Researcher: The target is a lipoyl-binding domain-containing protein from Chloroflexota: MRVPVEMPRLGYDTEVGKIGNWTAKVGDTVTAGQPIGELETEKATVEFESPAAGTLVEIVHPAGAEVAVGTVIAFVEDGK

The starting antibody Fv, numbered sequentially along each chain, is: VH: EVQLQQSGTVLARPGTSVKMSCKASGYIFTNSDAHWVKQRPGQGLEWIGSILAEVGLTNYKQKFKGKAKLTAVTSASTAYMEVNSLTNEDSAVYYCTRRDPVTLDEYWGQGTLVTVSA VL: DIQMTQTTSSLSASLGDRVTIGCRASQDIRNLLNWYQQKPDGAVRLLIYYADNLESGVPSRFSGSGSGTHFSLTISNLEQEDIGTYFCHQGFEYPLTFGSGTKLEIK

Predicted complex (target, then binder):
Amino acid sequence: MRVPVEMPRLGYDTEVGKIGNWTAKVGDTVTAGQPIGELETEKATVEFESPAAGTLVEIVHPAGAEVAVGTVIAFVEDGK
Amino acid sequence: EVQLQQSGTVLARPGTSVKMSCKASGYIFTNSDAHWVKQRPGQGLEWIGSILAEVGLTNYKQKFKGKAKLTAVTSASTAYMEVNSLTNEDSAVYYCTRRDPVTLDEYWGQGTLVTVSA
Amino acid sequence: DIQMTQTTSSLSASLGDRVTIGCRASQDIRNLLNWYQQKPDGAVRLLIYYADNLESGVPSRFSGSGSGTHFSLTISNLEQEDIGTYFCHQGFEYPLTFGSGTKLEIK
């Protein structure tokens, strides 16, 4: 089944996130908790992780995109 | 079936503004962002920016910040682009495009021709 | 910004030919490379996404390959309807960018 990867909330009053980089590519096998990209913040670059083990099958928003927290930004197919 | 219908040809004078539309049918527009692409006569395709219509969040190519303004009316399934301070360099066909992130299908409007002349 | 280079600006081929159009990215874009067809009337459609995936409704004579910085589009068994201009496009990083296009003509 296709597991959504959502733009995470990085605490406090943050309602928008910016994707800084995708470190995985479509077709990669990933593990749960594996870093698959990076978010840009005012102070630091923060990794975000796959929520499931499987195959990264879709990147919805490219690096440089600003999107709302909770927006689906990728899909991982876990085969279940 | 999804279709993107764009507004008609515009003949404009330098220094004025144009606002063009892109209406989606057969699909809920707010489920994906809309992208705008410029093509000058005899030239290639140039990305302008995107809008995530549900929240109105925009991303622009730097050269178009302040030049183009993207908006959307979700209840009408319509995205808009306004281009201000028109010059001859703004004469182009402008496309809207959208991709369903679940089905991966991608749709393009037919384009809006804008001609700027004195 | 990521520059997409298509060194061949036009190509003339015969019906039934196999043609290959190349595209190079100025940096690693993983496999986030699309191919688009623009028909002579201006209509644009997606052909290939993620370097080698065929879009729904696109004939199987179209195929894509490559990863990282070097990519190609192949059209086997060329048909009259394949006349148009072909653009590569990177979806890896904003601003999104296109190649300059390769115009395909049937002689």

Modeller: Every structure and effect here is a computed prediction, unconfirmed by experiment.

Researcher: What happens with light Y50L and F92Y?

Modeller: The predicted effect is strongly negative, so the starting design remains the baseline. Light Y50 rests against target V26 and E58, hydrogen bonding to E58 and the I59 backbone, while light F92 bonds to target A63 backbone to backbone. Leucine lacks tyrosine's ring and hydroxyl, which may matter, but the variant has no reliable placement and neither replacement is isolated.

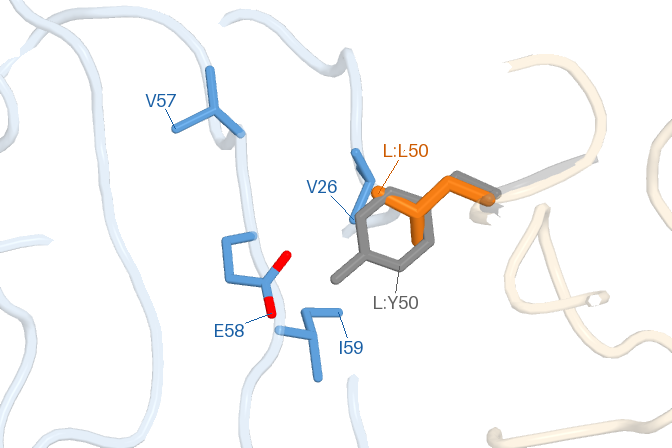
Light Y50L is overlaid on the baseline pose near target V26, E58 and I59, with the old side chain gray, the new orange and the target blue. These views use one predicted model apiece and draw its polar contacts as dashes; the text follows the consensus of the predictions, so the two can differ.

Researcher: Next come heavy D33S and T58Y with light Y94H.

Modeller: Their predicted effect is strongly negative, and the binding position becomes uncertain. In the baseline, heavy D33 only grazes target H61 and heavy T58 makes no lasting contact. Light Y94 lies against target P62, G64 and A65 and shares a backbone hydrogen bond with A63. A smaller, more polar histidine may cover that loop less well, though the heavy replacements could contribute.

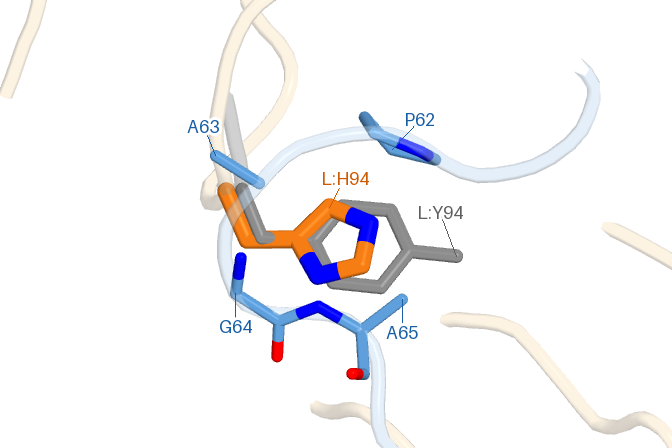
Light Y94H is overlaid on the baseline pose beside target P62 through A65.

Researcher: And heavy L57A, N59S and L104Y?

Modeller: Again the predicted effect is strongly negative, with no dependable pose. Heavy L57 ordinarily meets target V16, E66 and V67, heavy N59 hydrogen bonds to the E66 backbone, and heavy L104 leans on target E58. Shortening the first two and enlarging the third could each spoil the fit.

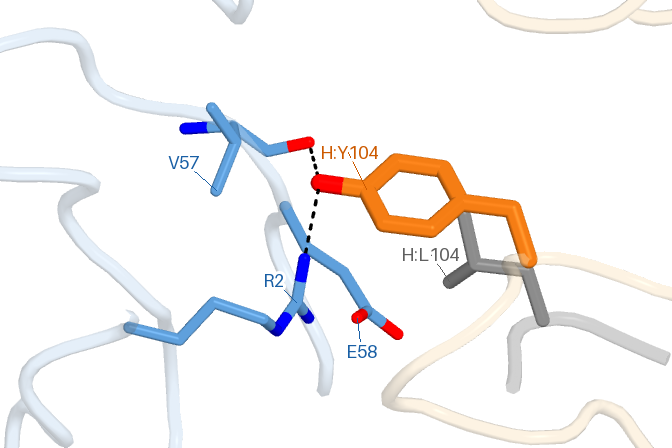
Heavy L104Y appears with target R2, V57 and E58.

Researcher: What about heavy L52I with L57V?

Modeller: The predicted effect is positive, and this becomes the baseline. Where heavy L52 just brushed target A68 and T71, isoleucine settles against H61 and V67. Heavy V57 keeps only E66 from leucine's contacts, and heavy N59 now rests on E66 too. Both new side chains branch close to the backbone and may fit this strand better together, but their contributions can't be separated.

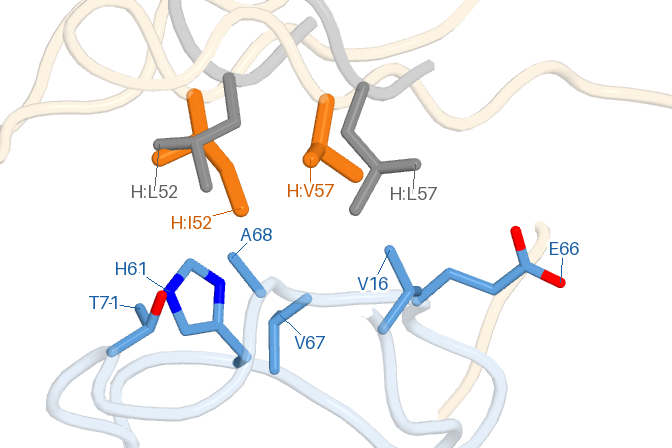
Heavy L52I and L57V are shown with target V16, H61, E66, V67, A68 and T71.

Researcher: The next step is heavy P101I alone.

Modeller: It has a positive predicted effect and is carried forward. Heavy I101 retains proline's backbone hydrogen bond to target R2 and adds packing against V60 and F75. Light Y50 loses its hydrogen bond to target E58, so covering this hydrophobic patch seems to outweigh that polar contact.

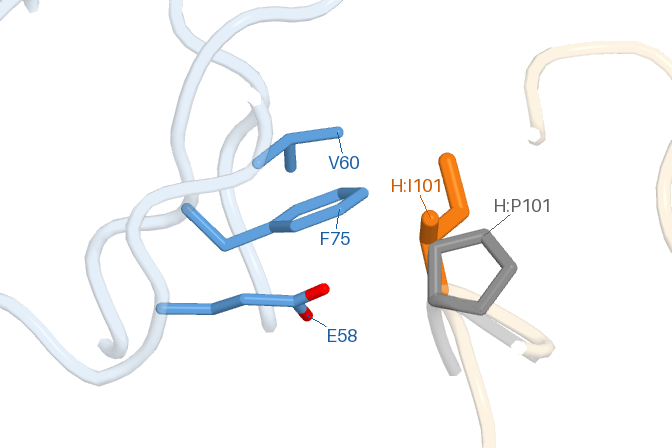
Heavy P101I is shown beside target E58, V60 and F75.

Researcher: How do heavy V55F, V102T and L104I fare?

Modeller: Together their predicted effect is positive, and all three join the baseline. Heavy V55 met only target A68, whereas the phenylalanine ring reaches T71 as well, and heavy V57 also gains contact with A68. Heavy T102 still just skims target R2, and heavy I104 stays against E58. The broader coverage at heavy 55 is a plausible explanation, though this step doesn't isolate it.

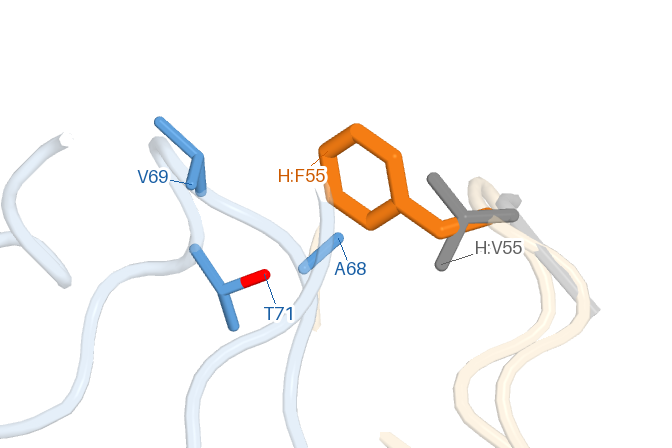
Heavy V55F appears with target A68, V69 and T71.

Researcher: Suppose we take heavy V57D with light Y94F.

Modeller: The predicted effect is strongly negative, leaving no trustworthy pose. Heavy V57 sits against target E66 and A68, so aspartate would put a negative charge beside a glutamate. Light Y94 meanwhile loses its hydroxyl by the target's P62 loop. Charge repulsion is a reasonable suspect, but either replacement could be responsible.

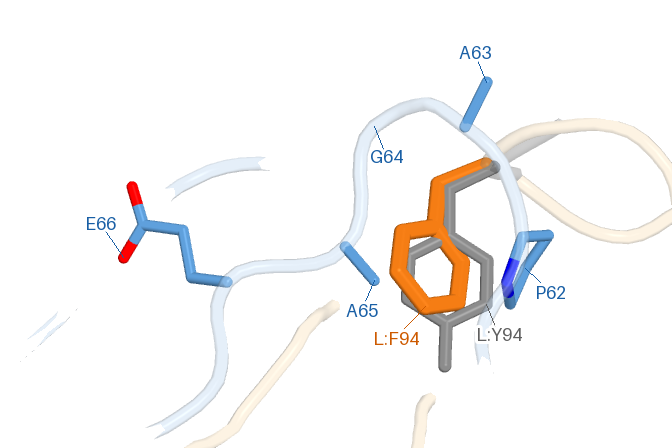
Light Y94F is overlaid on the baseline pose beside target P62 through E66.

Researcher: What does light F92Q do on its own?

Modeller: The predicted effect is neutral, and the baseline keeps phenylalanine. Glutamine makes the same backbone-to-backbone hydrogen bond with target A63. That bond involves no side-chain atoms, which probably explains why the ring is dispensable here.

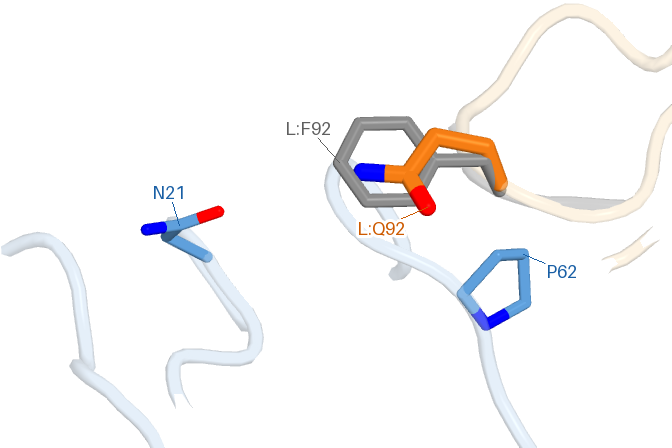
Light F92Q is drawn with target N21 and P62.

Researcher: Now heavy F55T with light N31E and Y94I?

Modeller: Here the predicted effect is strongly negative. Heavy T55 holds target A68 but loses T71. Light E31 stays against target K25 without asparagine's hydrogen bond to the V26 backbone, while light I94 preserves tyrosine's contacts. Elsewhere, heavy N59 stops packing against target E66, and heavy R99 loses a hydrogen bond to the I59 backbone. The losses are too scattered to assign to one replacement.

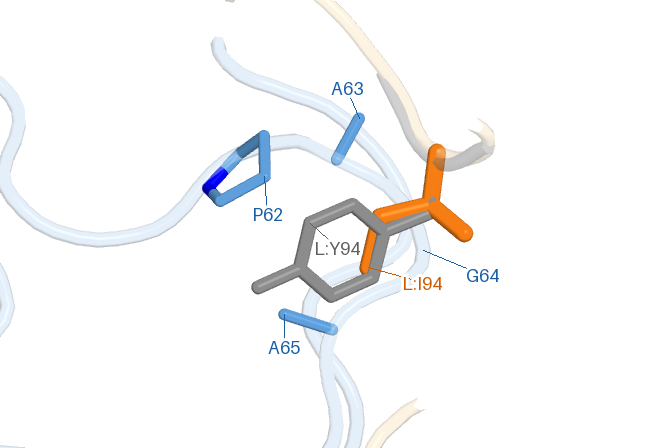
Light Y94I is shown against target P62 through A65.

Researcher: What about heavy R99Q and light G91L?

Modeller: The pair's predicted effect is strongly negative. Heavy R99 forms a salt bridge with target E58 and hydrogen bonds to the I59 backbone; the shorter, uncharged glutamine hardly reaches E58. Light L91, like glycine, only brushes target P62. Heavy V57 and N59 also lose packing along target A65, E66 and A68. The missing charge pair is a likely cause, although leucine's bulk may contribute.

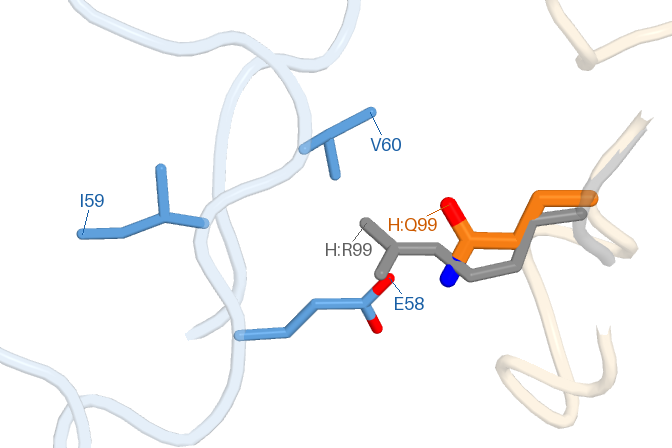
Heavy R99Q appears with target E58, I59 and V60.

Researcher: And heavy F55Y with light Y94D?

Modeller: The predicted effect is strongly negative, and the variant cannot be placed with confidence. Heavy 55 gains a hydroxyl on the ring covering target A68 and T71. Light 94 trades its ring for a small charged group beside the largely nonpolar P62 loop. That seems the harsher change chemically, but neither is isolated.

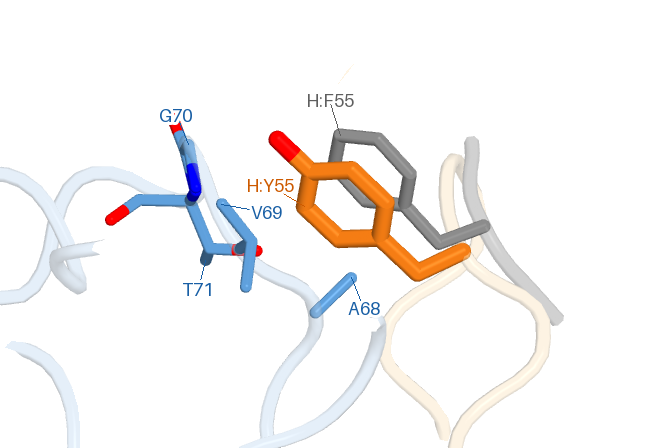
Heavy F55Y is overlaid on the baseline pose beside target A68 through T71.

Researcher: How about heavy F55V and V57S with light L32I?

Modeller: This step's predicted effect is negative. Heavy V55 loses target T71 and scarcely meets A68, heavy S57 only skims E66 and V67, and heavy N59 loses packing against A65 and E66. Light I32 sits more firmly against target V26 than leucine did, apparently too little to offset the thinner coverage from the heavy chain.

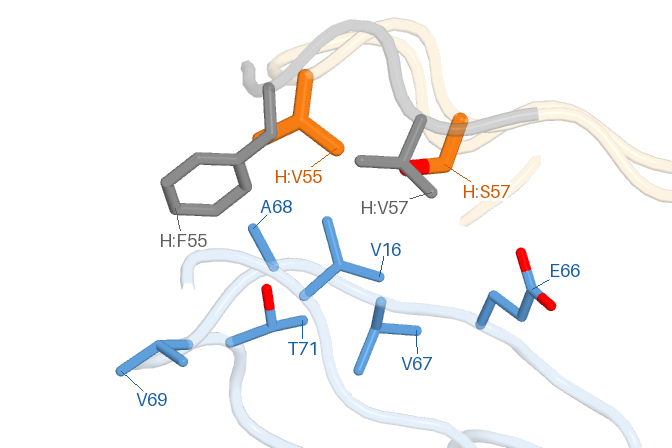
Heavy F55V and V57S are shown with target V16, E66 through V69, and T71.

Researcher: Consider heavy D33E and F55T with light Y94I.

Modeller: The predicted effect comes out strongly negative. Heavy E33 hydrogen bonds to target H61, where aspartate simply packed, light I94 keeps tyrosine's contacts, and light L32 gains target I59. However, heavy T55 gives up target T71, heavy V57 leaves A68, and heavy N59 loses packing against E66. F55T and Y94I also appear together in an earlier unfavorable step, so either could be costly.

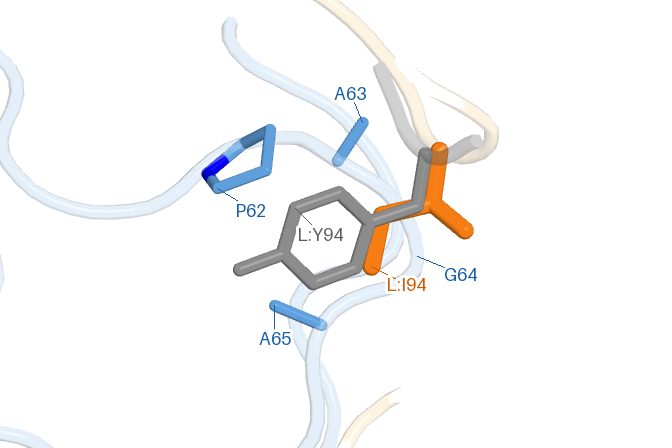
Light Y94I is drawn beside target P62 through A65.

Researcher: What does heavy F55I do alone?

Modeller: Its predicted effect is strongly negative. Isoleucine keeps target A68 but misses T71, and heavy V57 loses A68, although light L32 gains target I59. This isolates heavy 55: hydrophobicity alone seems insufficient, and the ring's reach probably matters. That fits the lost T71 contact with threonine and valine too.

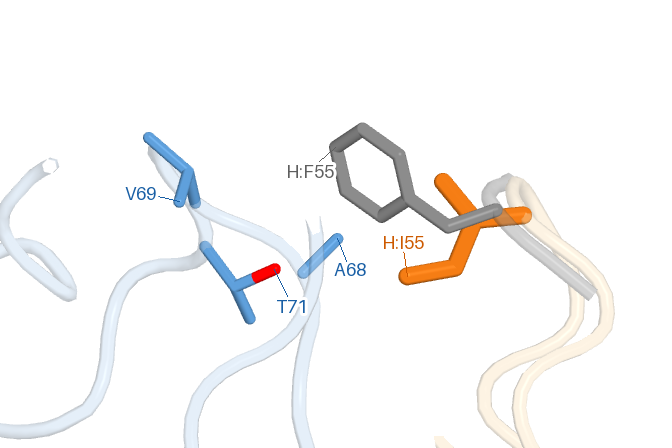
Heavy F55I appears with target A68, V69 and T71.

Researcher: And light N31G?

Modeller: The predicted effect is neutral, so asparagine stays. Light N31 rests against target K25 and hydrogen bonds to the V26 backbone, while glycine has no persistent contact. Those interactions apparently add little, though the contacts don't show why.

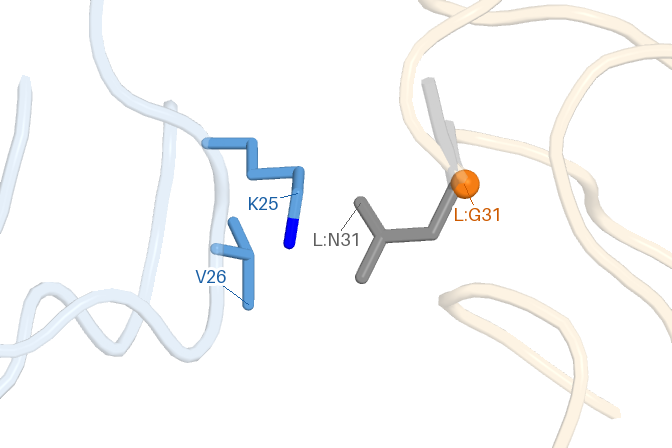
Light N31G is shown beside target K25 and V26.

Researcher: What follows from heavy V57L with I104G?

Modeller: A strongly negative effect is predicted. Heavy L57 returns to target V16, E66 and V67 in place of valine's E66 and A68. Glycine at heavy 104 abandons target E58, and heavy I101 loses V60, while light L32 gains I59. Removing the side chain at 104 may loosen CDR-H3, but the leucine could share the blame.

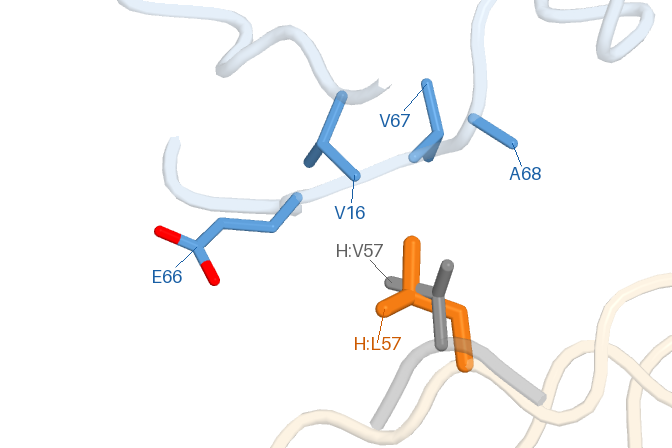
Heavy V57L is drawn with target V16, E66, V67 and A68.

Researcher: What about heavy V57T with light F92D?

Modeller: Their predicted effect is strongly negative. Heavy T57 contacts target V67 instead of E66 and A68. Light D92 keeps the backbone bond to target A63, and light R30 gains one to the A24 backbone. Since glutamine is tolerated at light 92, aspartate's charge or the added polarity at heavy 57 may be responsible; the contacts don't settle it.

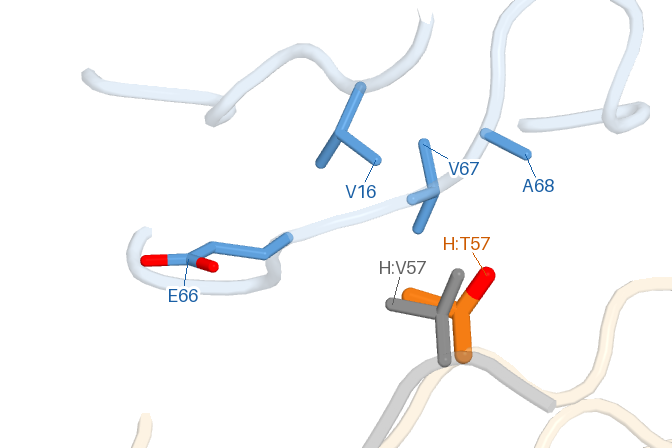
Heavy V57T appears with target V16, E66, V67 and A68.

Researcher: Which design comes out best overall?

Modeller: The one carrying heavy L52I, V55F, L57V, P101I, V102T and L104I, with the light chain unchanged. Its predicted effect relative to the start is strongly positive, and its interface is modelled with confidence: VH: EVQLQQSGTVLARPGTSVKMSCKASGYIFTNSDAHWVKQRPGQGLEWIGSIIAEFGVTNYKQKFKGKAKLTAVTSASTAYMEVNSLTNEDSAVYYCTRRDITTIDEYWGQGTLVTVSA VL: DIQMTQTTSSLSASLGDRVTIGCRASQDIRNLLNWYQQKPDGAVRLLIYYADNLESGVPSRFSGSGSGTHFSLTISNLEQEDIGTYFCHQGFEYPLTFGSGTKLEIK

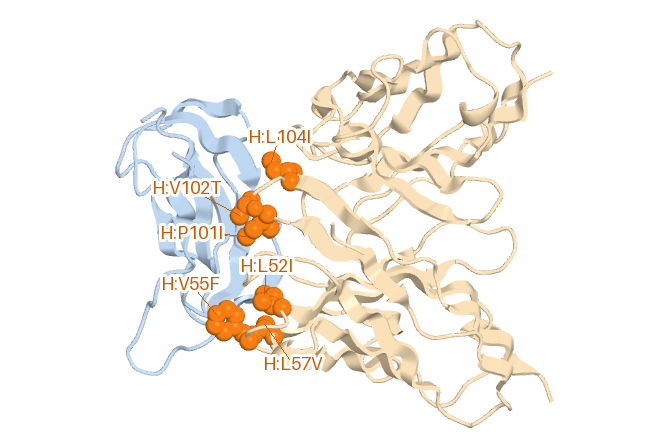
The whole final complex shows the target in pale blue, the binder in pale orange and side chains that differ from the start as orange spheres.

Researcher: So what does this target want from a binder?

Modeller: The predictions favor nonpolar coverage from the heavy chain. The clearest evidence supports phenylalanine at heavy 55, spanning target A68 and T71, and isoleucine at heavy 101, against V60, V72 and F75. Combined replacements also support compact, branched side chains: heavy I52 at target H61 and V67, heavy V57 at E66 and A68, and heavy I104 at E58.

They favor keeping heavy R99 paired with target E58, heavy N59 bonded to the E66 backbone, light Y50 against V26 and E58, and light Y94 along P62 through A65, although none is varied alone. Light 31 tolerates glycine, and light 92 tolerates glutamine.

The predictions disfavor smaller side chains at heavy 55. Less certainly, they discourage polar or acidic residues at heavy 57, aspartate at light 92 or 94, and removing the charge at heavy 99 or the side chain at heavy 104.